# An antibody Fv against an XRE family transcriptional regulator

Let's begin with the starting design, an antibody Fv modelled against an XRE family transcriptional regulator.

Target: MVKATSITNSIRGLRFEHGEMTQADLARQVGVTRQTIIAIEQGRYSPSLEVAFQIARVFNRPLDEVFQYPAGPTPPASPAPPTPGGRS

Starting design: VH: EVQLVQSGAEVKKPGASVKVSCKASGYTFTDYLMYWVRQAPGQGLEWIGEILIEIGATNFNEKFKSRATLTVDTSTSTAYLELSSLRSEDTAVYYCARGFDDYYWGQGTLVTVSS VL: DIQMTQSPSSLSASVGDRVTITCKASQNINKDLAWFQQKPGKAPKGLIRSGEIYDSGVPSRFSGSGSGTDFTLTISSLQPEDFATYYCQQQSTASSTFGQGTKVEIK

In silico complex, binder last:
């Protein structure tokens, strides 16, 4: 059983930015049905990891700019990345 | 010609189960989402759930989640709704419907639950 | 769950009248809304999907508009065959919901 997804996405806006790409065009480029793209975009179902990367590749965007997962319990601390050189 | 043909009317006693079939033709069955909807006498439409056949994923109205099962047989292009632990308030016409693109609905299956 | 509230619950109108039915969602559903027509004793029939895309064979007198939370179905010149109940359905979350319906009666 597939649970309702907490993953959100920016696919509708990204399609608009990319020449108003249709859901059918995106489906064709990814190799899934248009119904699957519609369902993912609506947030009704989460994609497989491979399909998610394929969608991100179509938009030439990092995965986390296409799909987002809401914050949960605070994860264990990890080293902070270096502050970029003088965002000055 | 897209067609959805449902199984015939059923009369059931409380506590029983019913399984309604929906045979699709005229399109590629696995390319489309299938909805299940019911309508009690004199009432509006009530969404039961859906199955995204390509990936086998389901979503349900919480009201039905513990009692409803959606399955498909791709070799016969047939979808099934099974509803268990029937009560009199489950008396309704049950519809299958193909989502997206032009909508097509089955003719409906009357399920009557009475003692 | 997203609640869908249709207005009015029923109306009576004359042939030729312009009829407007509204559907309000309890939260933003983008354009993920469909409209259906149901005549007594018949299965529902699709009219509009994704808020603005018409099913084949739908007469041009039917139009849909809206985005976000407020949606309308308009019948520009009511015909006798338009006597029916109309439903909206949101398709924006894992738990879809219908509005309660709007019954259109011809005077």
């Amino acid at each position: 059983m597939v649970k309702a997804t907490s993953i959100t996405n920016s696919i509708r806006g990204l399609r608009f930015e990319h020449g108003e790409m249709t859901q059918a065009d995106l489906a064709r480029q990814v190799g899934v049905t248009r119904q699957t793209i519609i369902a993912i975009e609506q947030g009704r179902y989460s994609p497989s990891l491979e399909v998610a990367f394929q969608i991100a590749r179509v938009f030439n965007r990092p995965l986390d700019e296409v799909f987002q997962y809401p914050a949960g319990p605070t994860p264990p601390a990890s080293p902070a990345p270096p502050t970029p050189g003088g965002r000055s | 010609e897209v067609q959805l043909v449902q199984s015939g009317a059923e009369v059931k006693k409380p506590g029983a189960s019913v399984k309604v079939s929906c045979k699709a033709s005229g399109y590629t069955f696995t390319d489309y989402l299938m909805y299940w909807v019911r309508q009690a006498p004199g009432q509006g439409l009530e969404w039961i759930g859906e199955i995204l056949i390509e990936i086998g994923a389901t979503n349900f109205n919480e009201k039905f989640k513990s009692r409803a099962t959606l399955t498909v047989d791709t070799s016969t292009s047939t979808a099934y709704l099974e509803l268990s632990s029937l009560r009199s308030e489950d008396t309704a016409v049950y519809y299958c419907a193909r989502g997206f693109d032009d909508y097509y609905w089955g003719q409906g299956t009357l399920v009557t639950v009475s003692s | 769950d997203i609640q869908m509230t249709q207005s009015p619950s029923s109306l009576s109108a004359s042939v030729g009248d312009r009829v407007t039915i509204t559907c309000k969602a309890s939260q933003n559903i983008n354009k993920d809304l469909a409209w259906f027509q149901q005549k007594p004793g018949k299965a529902p029939k699709g009219l509009i999907r994704s808020g603005e895309i018409y099913d084949s064979g739908v007469p041009s007198r039917f139009s849909g508009s809206g985005s976000g939370t407020d949606f309308t179905l308009t019948i520009s010149s009511l015909q006798p065959e338009d006597f029916a109940t109309y439903y909206c359905q949101q398709q924006s979350t894992a738990s879809s919901t219908f509005g309660q319906g709007t019954k259109v009666e011809i005077k």

Binder residues are labelled VH or VL, and numbering runs sequentially along each chain. All the structures and binding effects you will see are computed, not measured.

The Fv sits across a target helix and the loop that follows it. On the helix, VH Phe100 rests against target Gln35, Ile38 and Gln42, while VH Asp101 pairs with target Arg34. On the loop, CDR-H2 and CDR-L3 meet target Arg44 and Tyr45. Each trial builds on the best design so far, our working design.

## CDR-H2 and its neighbors

We start with VH Asn59 to Phe and VL Ala94 to Ile. The binder's predicted hold on the target is much weaker. Asn59 hydrogen-bonds to target Tyr45 and the Arg44 backbone, which a phenyl ring cannot do, and Ile adds bulk where Ala grazes Arg44. No reliable pose emerges, so either explanation is an inference.

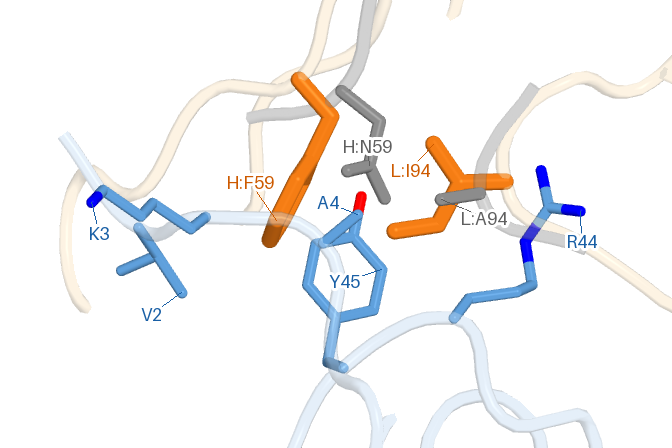
VH Asn59 to Phe and VL Ala94 to Ile, overlaid on the earlier pose near target Arg44 and Tyr45, with old side chains gray, new ones orange and target residues blue. Each close-up shows one of several predicted models, with close polar atoms joined by dashes; only those that persist from model to model count as bonds in the text.

Next come VH Leu33 to Met and VH Glu54 to Thr. Together they reduce predicted binding. Leu33 only brushes the target, but Glu54 hydrogen-bonds to target Thr33 and Thr36. The pose is uncertain, though the shorter Thr may fail to reach them.

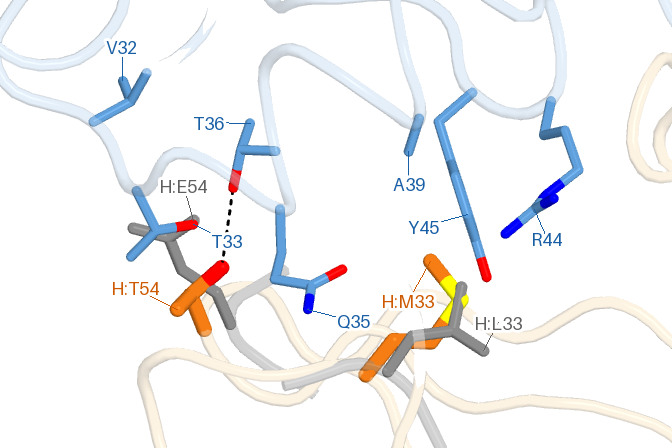
VH Leu33 to Met and VH Glu54 to Thr near target Thr33, Thr36 and Tyr45.

Now take VH Tyr32 to Arg, VH Glu50 to Arg and VH Leu52 to Glu. Predicted affinity drops sharply, with no dependable pose. Glu50 forms a salt bridge with target Arg44, so reversing its charge probably brings repulsion. The other substitutions put charges where Tyr32 and Leu52 lie against the helix.

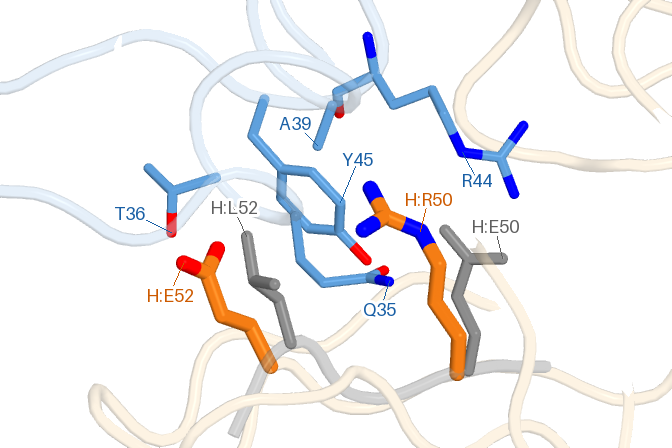
VH Glu50 to Arg and VH Leu52 to Glu, overlaid on the earlier pose beside target Thr36, Arg44 and Tyr45.

The following trial combines VH Leu52 to Lys, VH Asp101 to Ser and VL Lys31 to Arg. We can class it as strongly affinity-reducing in the prediction. Ser cannot keep the salt bridge to target Arg34, and Lys brings charge to Leu52's seat against target Gln35, Thr36 and Tyr45. VL Lys31 has no stable contact to lose. The complex is too uncertain to say more.

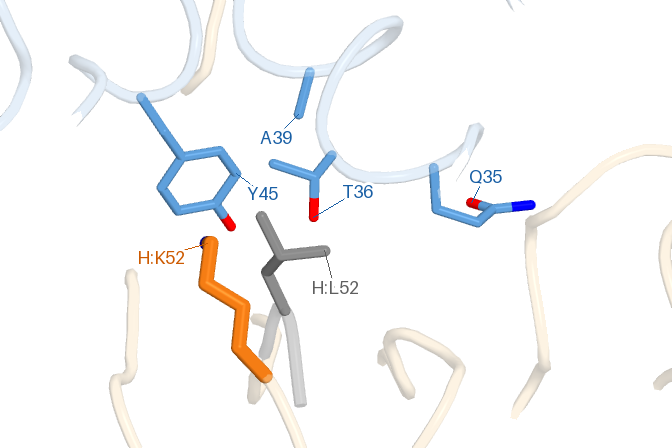
VH Leu52 to Lys, overlaid on the earlier pose among target Gln35, Thr36 and Tyr45.

## Around CDR-H3 and CDR-L3

With VH Gly99 to Arg, VL Gln91 to Arg and VL Ser96 to Thr, the binder is expected to bind far less readily. Gly99 and Gln91 make backbone hydrogen bonds with target Gln35 and Arg44 respectively, and Ser96 skims Arg44. Large cations could crowd these close approaches and repel Arg44, although the model settles on no pose.

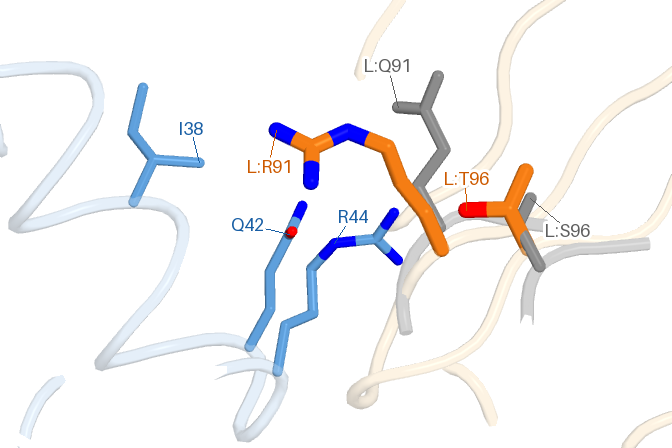
VL Gln91 to Arg and VL Ser96 to Thr, overlaid on the earlier pose near target Gln42 and Arg44.

Consider VH Asp31 to Leu, VL Ser92 to Thr and VL Thr93 to Ser. This variant is predicted to be much looser than the working design. Asp31 leans on target Thr33, while the two VL residues border Arg44. With no trustworthy pose, the contacts don't explain so large a loss.

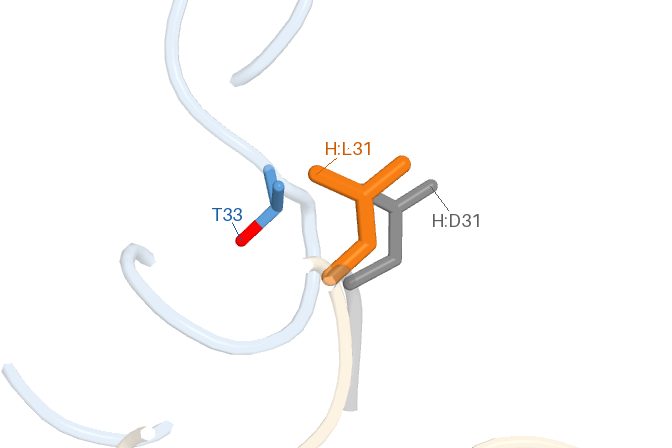
VH Asp31 to Leu, overlaid on the earlier pose beside target Thr33.

Then we have VH Thr30 to Ser and VH Phe100 to Leu. The modelled hold on the target is stronger. Leu100 keeps target Ile38, trades Gln42 for Ala39 and makes a backbone hydrogen bond with Gln35. Ser30 just reaches target Thr33. A branched aliphatic side chain may fit this helix better than a flat ring, but the credit belongs to the pair. Both enter the working design.

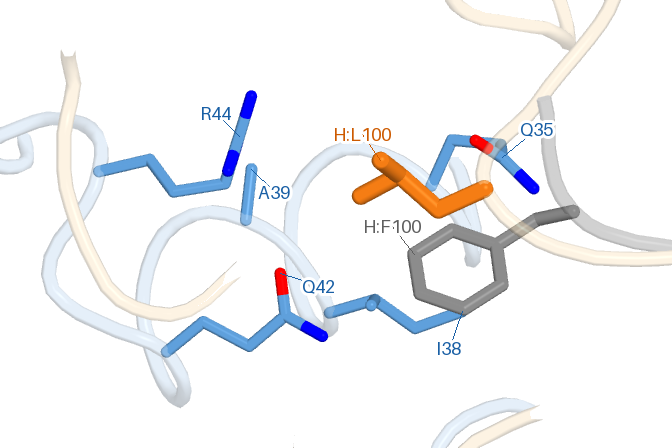
VH Phe100 to Leu against target Gln35, Ile38, Ala39 and Gln42.

## The flanking loops

Here are VH Leu33 to Phe, VH Ile55 to Phe and VL Ser92 to Gly. They do essentially nothing to predicted binding. Phe33 gains target Ala39 and a backbone hydrogen bond with Gln35, and Phe55 reaches target Val32, Thr36 and Tyr45, where Ile made no lasting contact. However, VH Glu50 and Asn59 lose their hydrogen bonds to Tyr45. Gains and losses may cancel, and the working design stays.

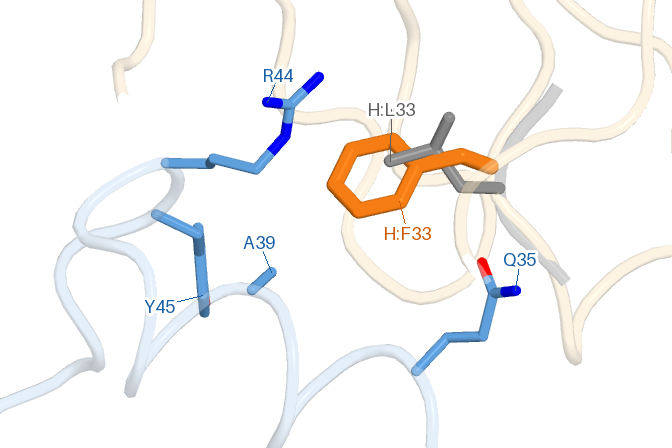
VH Leu33 to Phe near target Gln35, Ala39 and Tyr45.

Let's try VH Ile55 to Phe and VL Ser92 to Gly with VL Asp32 to Glu. Predicted affinity decreases. The longer Glu keeps Asp32's salt bridge with target Arg12 but leaves Gln42, and the pose shifts. Phe55 again finds target Tyr45, and again the hydrogen bonds from VH Glu50 and Asn59 disappear.

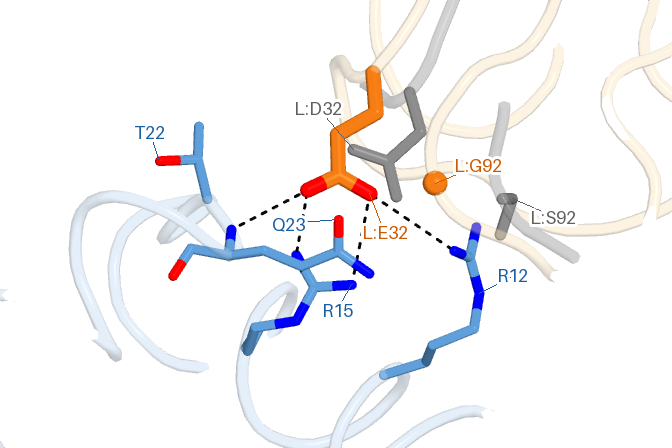
VL Asp32 to Glu and VL Ser92 to Gly near target Arg12 and Arg15, with the old binder overlaid on the new pose.

Pairing VH Leu33 to Phe with VL Asp32 to Glu gives a variant predicted to be strongly affinity-reducing. No convincing pose remains. Enlarging residues near both target Tyr45 and Gln42 may leave the Fv unable to settle.

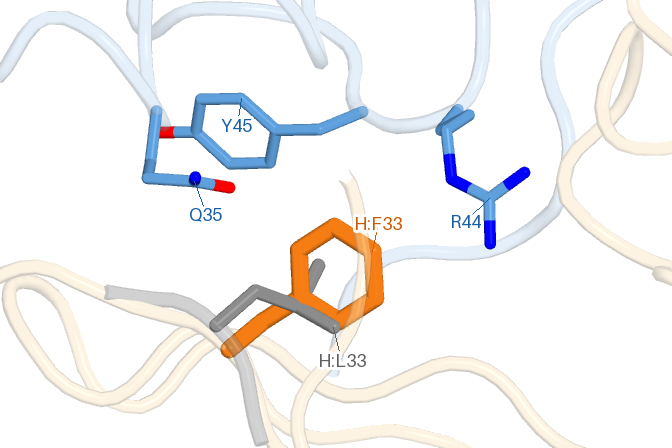
VH Leu33 to Phe near target Gln35, Arg44 and Tyr45.

With VH Glu50 to Trp, VH Leu52 to Asn and VL Ser92 to Gln, the binder should, by prediction, engage much less readily. Trp removes the charge facing target Arg44, Asn offers Tyr45 less nonpolar surface, and Gln enlarges a glancing contact. Any could matter, since the pose is unresolved.

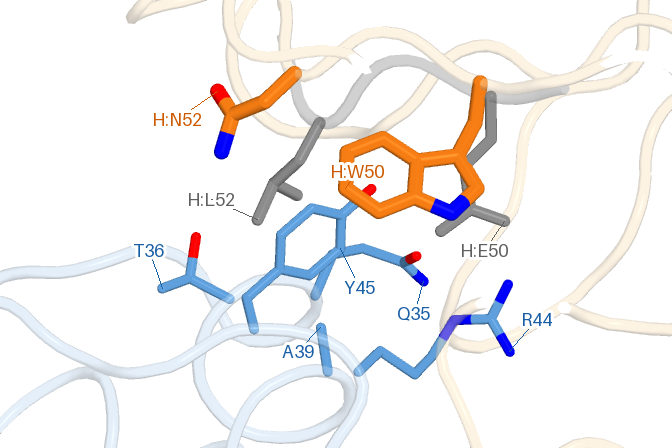
VH Glu50 to Trp and VH Leu52 to Asn, overlaid on the earlier pose near target Thr36, Arg44 and Tyr45.

Now VH Ile55 to Phe and VL Ser92 to Gly come with VL Tyr54 to Leu. The result is predicted to be tighter than the working design. Phe55 lies against target Met1, Val32 and Thr36, and the Tyr45 hydrogen bonds survive, though VH Leu100 loses its backbone bond with Gln35. Added packing that spares Tyr45 plausibly helps. Gly92 still only grazes the target and VL position 54 makes no steady contact, so their roles are unclear. All three are carried forward.

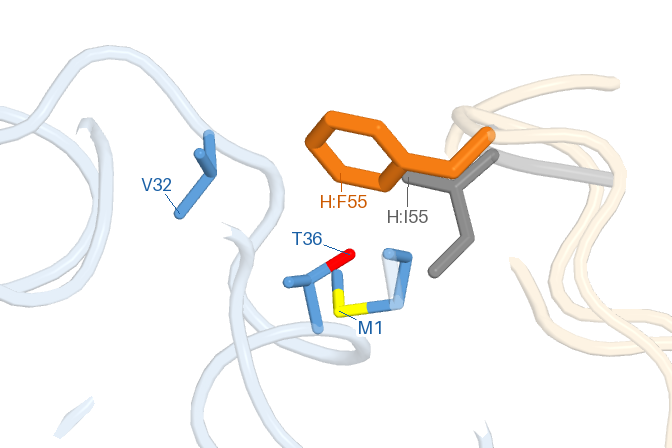
VH Ile55 to Phe beside target Met1, Val32 and Thr36.

## VH positions 55 and 100

Take VH Phe55 to His, VH Leu100 to Phe and VL Gln91 to Tyr. The predicted hold is weaker. His55 hydrogen-bonds to target Thr36 and Tyr45, Phe100 spreads to Gln42 and Arg44, and Tyr91 adds a backbone bond with Gln42. But VH Glu50 lets go of Tyr45, and VH Tyr32 loses a hydrogen bond to target Arg34. New contacts can apparently come at the expense of existing ones.

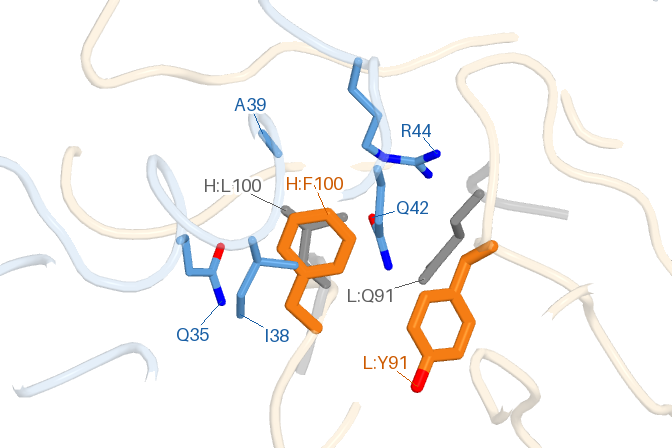
VH Leu100 to Phe and VL Gln91 to Tyr near target Ile38, Gln42 and Arg44.

What about VH Glu54 to Met with VH Leu100 to Asn? They greatly reduce computed binding. Met gives up the hydrogen bonds to target Thr33 and Thr36, and polar Asn leaves Ile38 and Ala39 for Arg34. The Fv adopts a different pose, perhaps because both footholds go together.

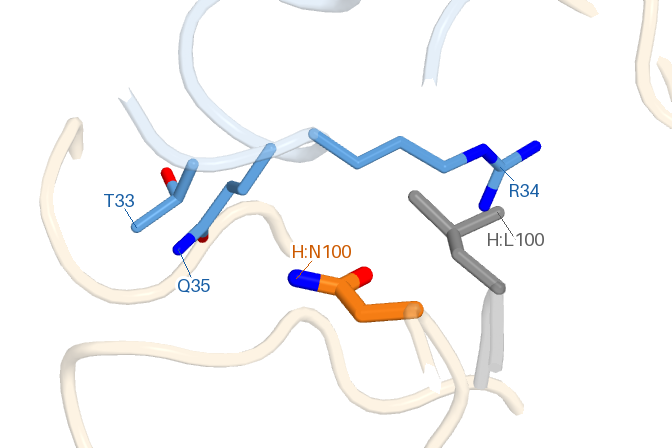
VH Leu100 to Asn near target Arg34 and Gln35, with the old binder overlaid on the new pose.

After VH Leu33 to Phe, VH Phe55 to Ile and VH Leu100 to Phe, predicted affinity falls steeply. Phe33 loses Leu's packing against target Tyr45, Ile55 makes no steady contact, and Phe100 exchanges Ala39 for Gln42 and Arg44. VH Tyr32 and Asp102 also lose their links to target Arg34, and gains elsewhere seem not to compensate.

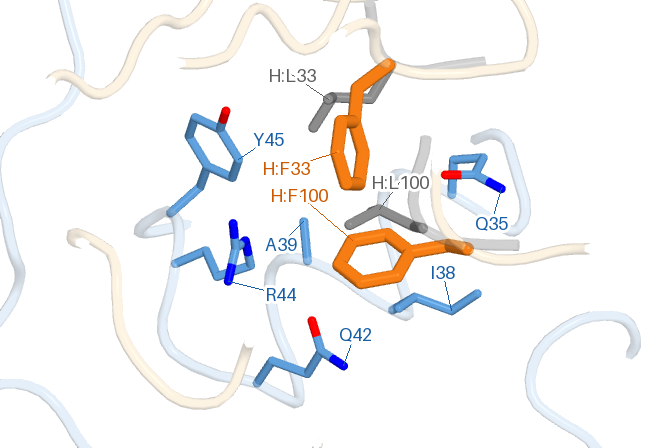
VH Leu33 to Phe and VH Leu100 to Phe near target Gln35, Ile38, Gln42 and Tyr45.

VH Asp31 to Ser with VH Phe55 to His comes out as affinity-neutral in the model. Ser31, like Asp, only brushes the target. His55 swaps packing against target Met1 and Val32 for hydrogen bonds to Thr36 and Tyr45, while VH Glu50 loses Tyr45. It looks like an even trade, and the working design stays.

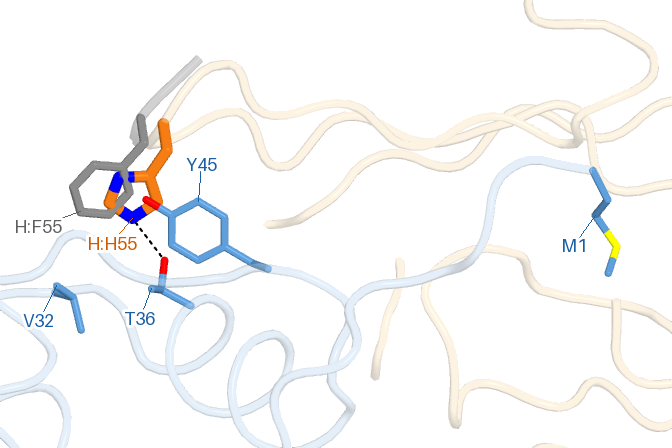
VH Phe55 to His among target Met1, Val32, Thr36 and Tyr45.

With VH Ser30 to Thr and VH Leu100 to Ala, the binder is expected to bind far less readily. Position 30 skims target Thr33 either way. Ala100 keeps Gln35 but misses Ile38 and Ala39, probably leaving a gap. VH Tyr32 also loses its bond to Arg34, and VH Glu50 its hold on Tyr45.

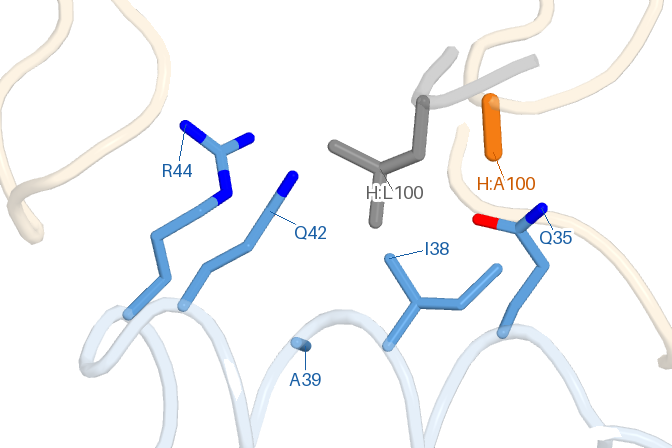
VH Leu100 to Ala facing target Gln35, Ile38 and Ala39.

## The whole interface

The best design carries VH Ser30, Phe55 and Leu100 with VL Leu54 and Gly92. Its predicted binding is far better than the start's, with moderate confidence in the interface.

Final design: VH: EVQLVQSGAEVKKPGASVKVSCKASGYTFSDYLMYWVRQAPGQGLEWIGEILIEFGATNFNEKFKSRATLTVDTSTSTAYLELSSLRSEDTAVYYCARGLDDYYWGQGTLVTVSS VL: DIQMTQSPSSLSASVGDRVTITCKASQNINKDLAWFQQKPGKAPKGLIRSGEILDSGVPSRFSGSGSGTDFTLTISSLQPEDFATYYCQQQGTASSTFGQGTKVEIK

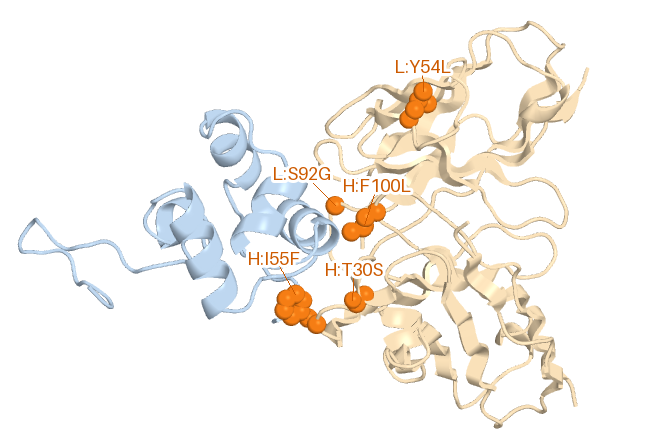
The final complex, with the target pale blue, the binder pale orange and the side chains that differ from the start as orange spheres.

So what does this target want? No substitution was tested alone, so these are patterns across combinations. On the helix, the predictions favor a medium-sized hydrophobic residue at VH 100, with Leu covering target Ile38 and Ala39. They favor a ring at VH 55 beside target Thr36, Phe or possibly His, and Leu at VH 52 against Thr36 and Tyr45.

Around that packing, they favor keeping the polar partners: VH Glu50 and Asn59 for target Arg44 and Tyr45, VH Glu54 for Thr33 and Thr36, and VH Tyr32, Asp101 and Asp102 for Arg34. The close backbone approaches of VH Gly99, VL Gln91 and VL Thr93 complete the interface.

They disfavor combinations that put positive charge near target Arg44, charged or polar residues at VH 52, Ala or Asn at VH 100, or Glu at VL 32. Extra bulk at VH 33 brings no predicted gain.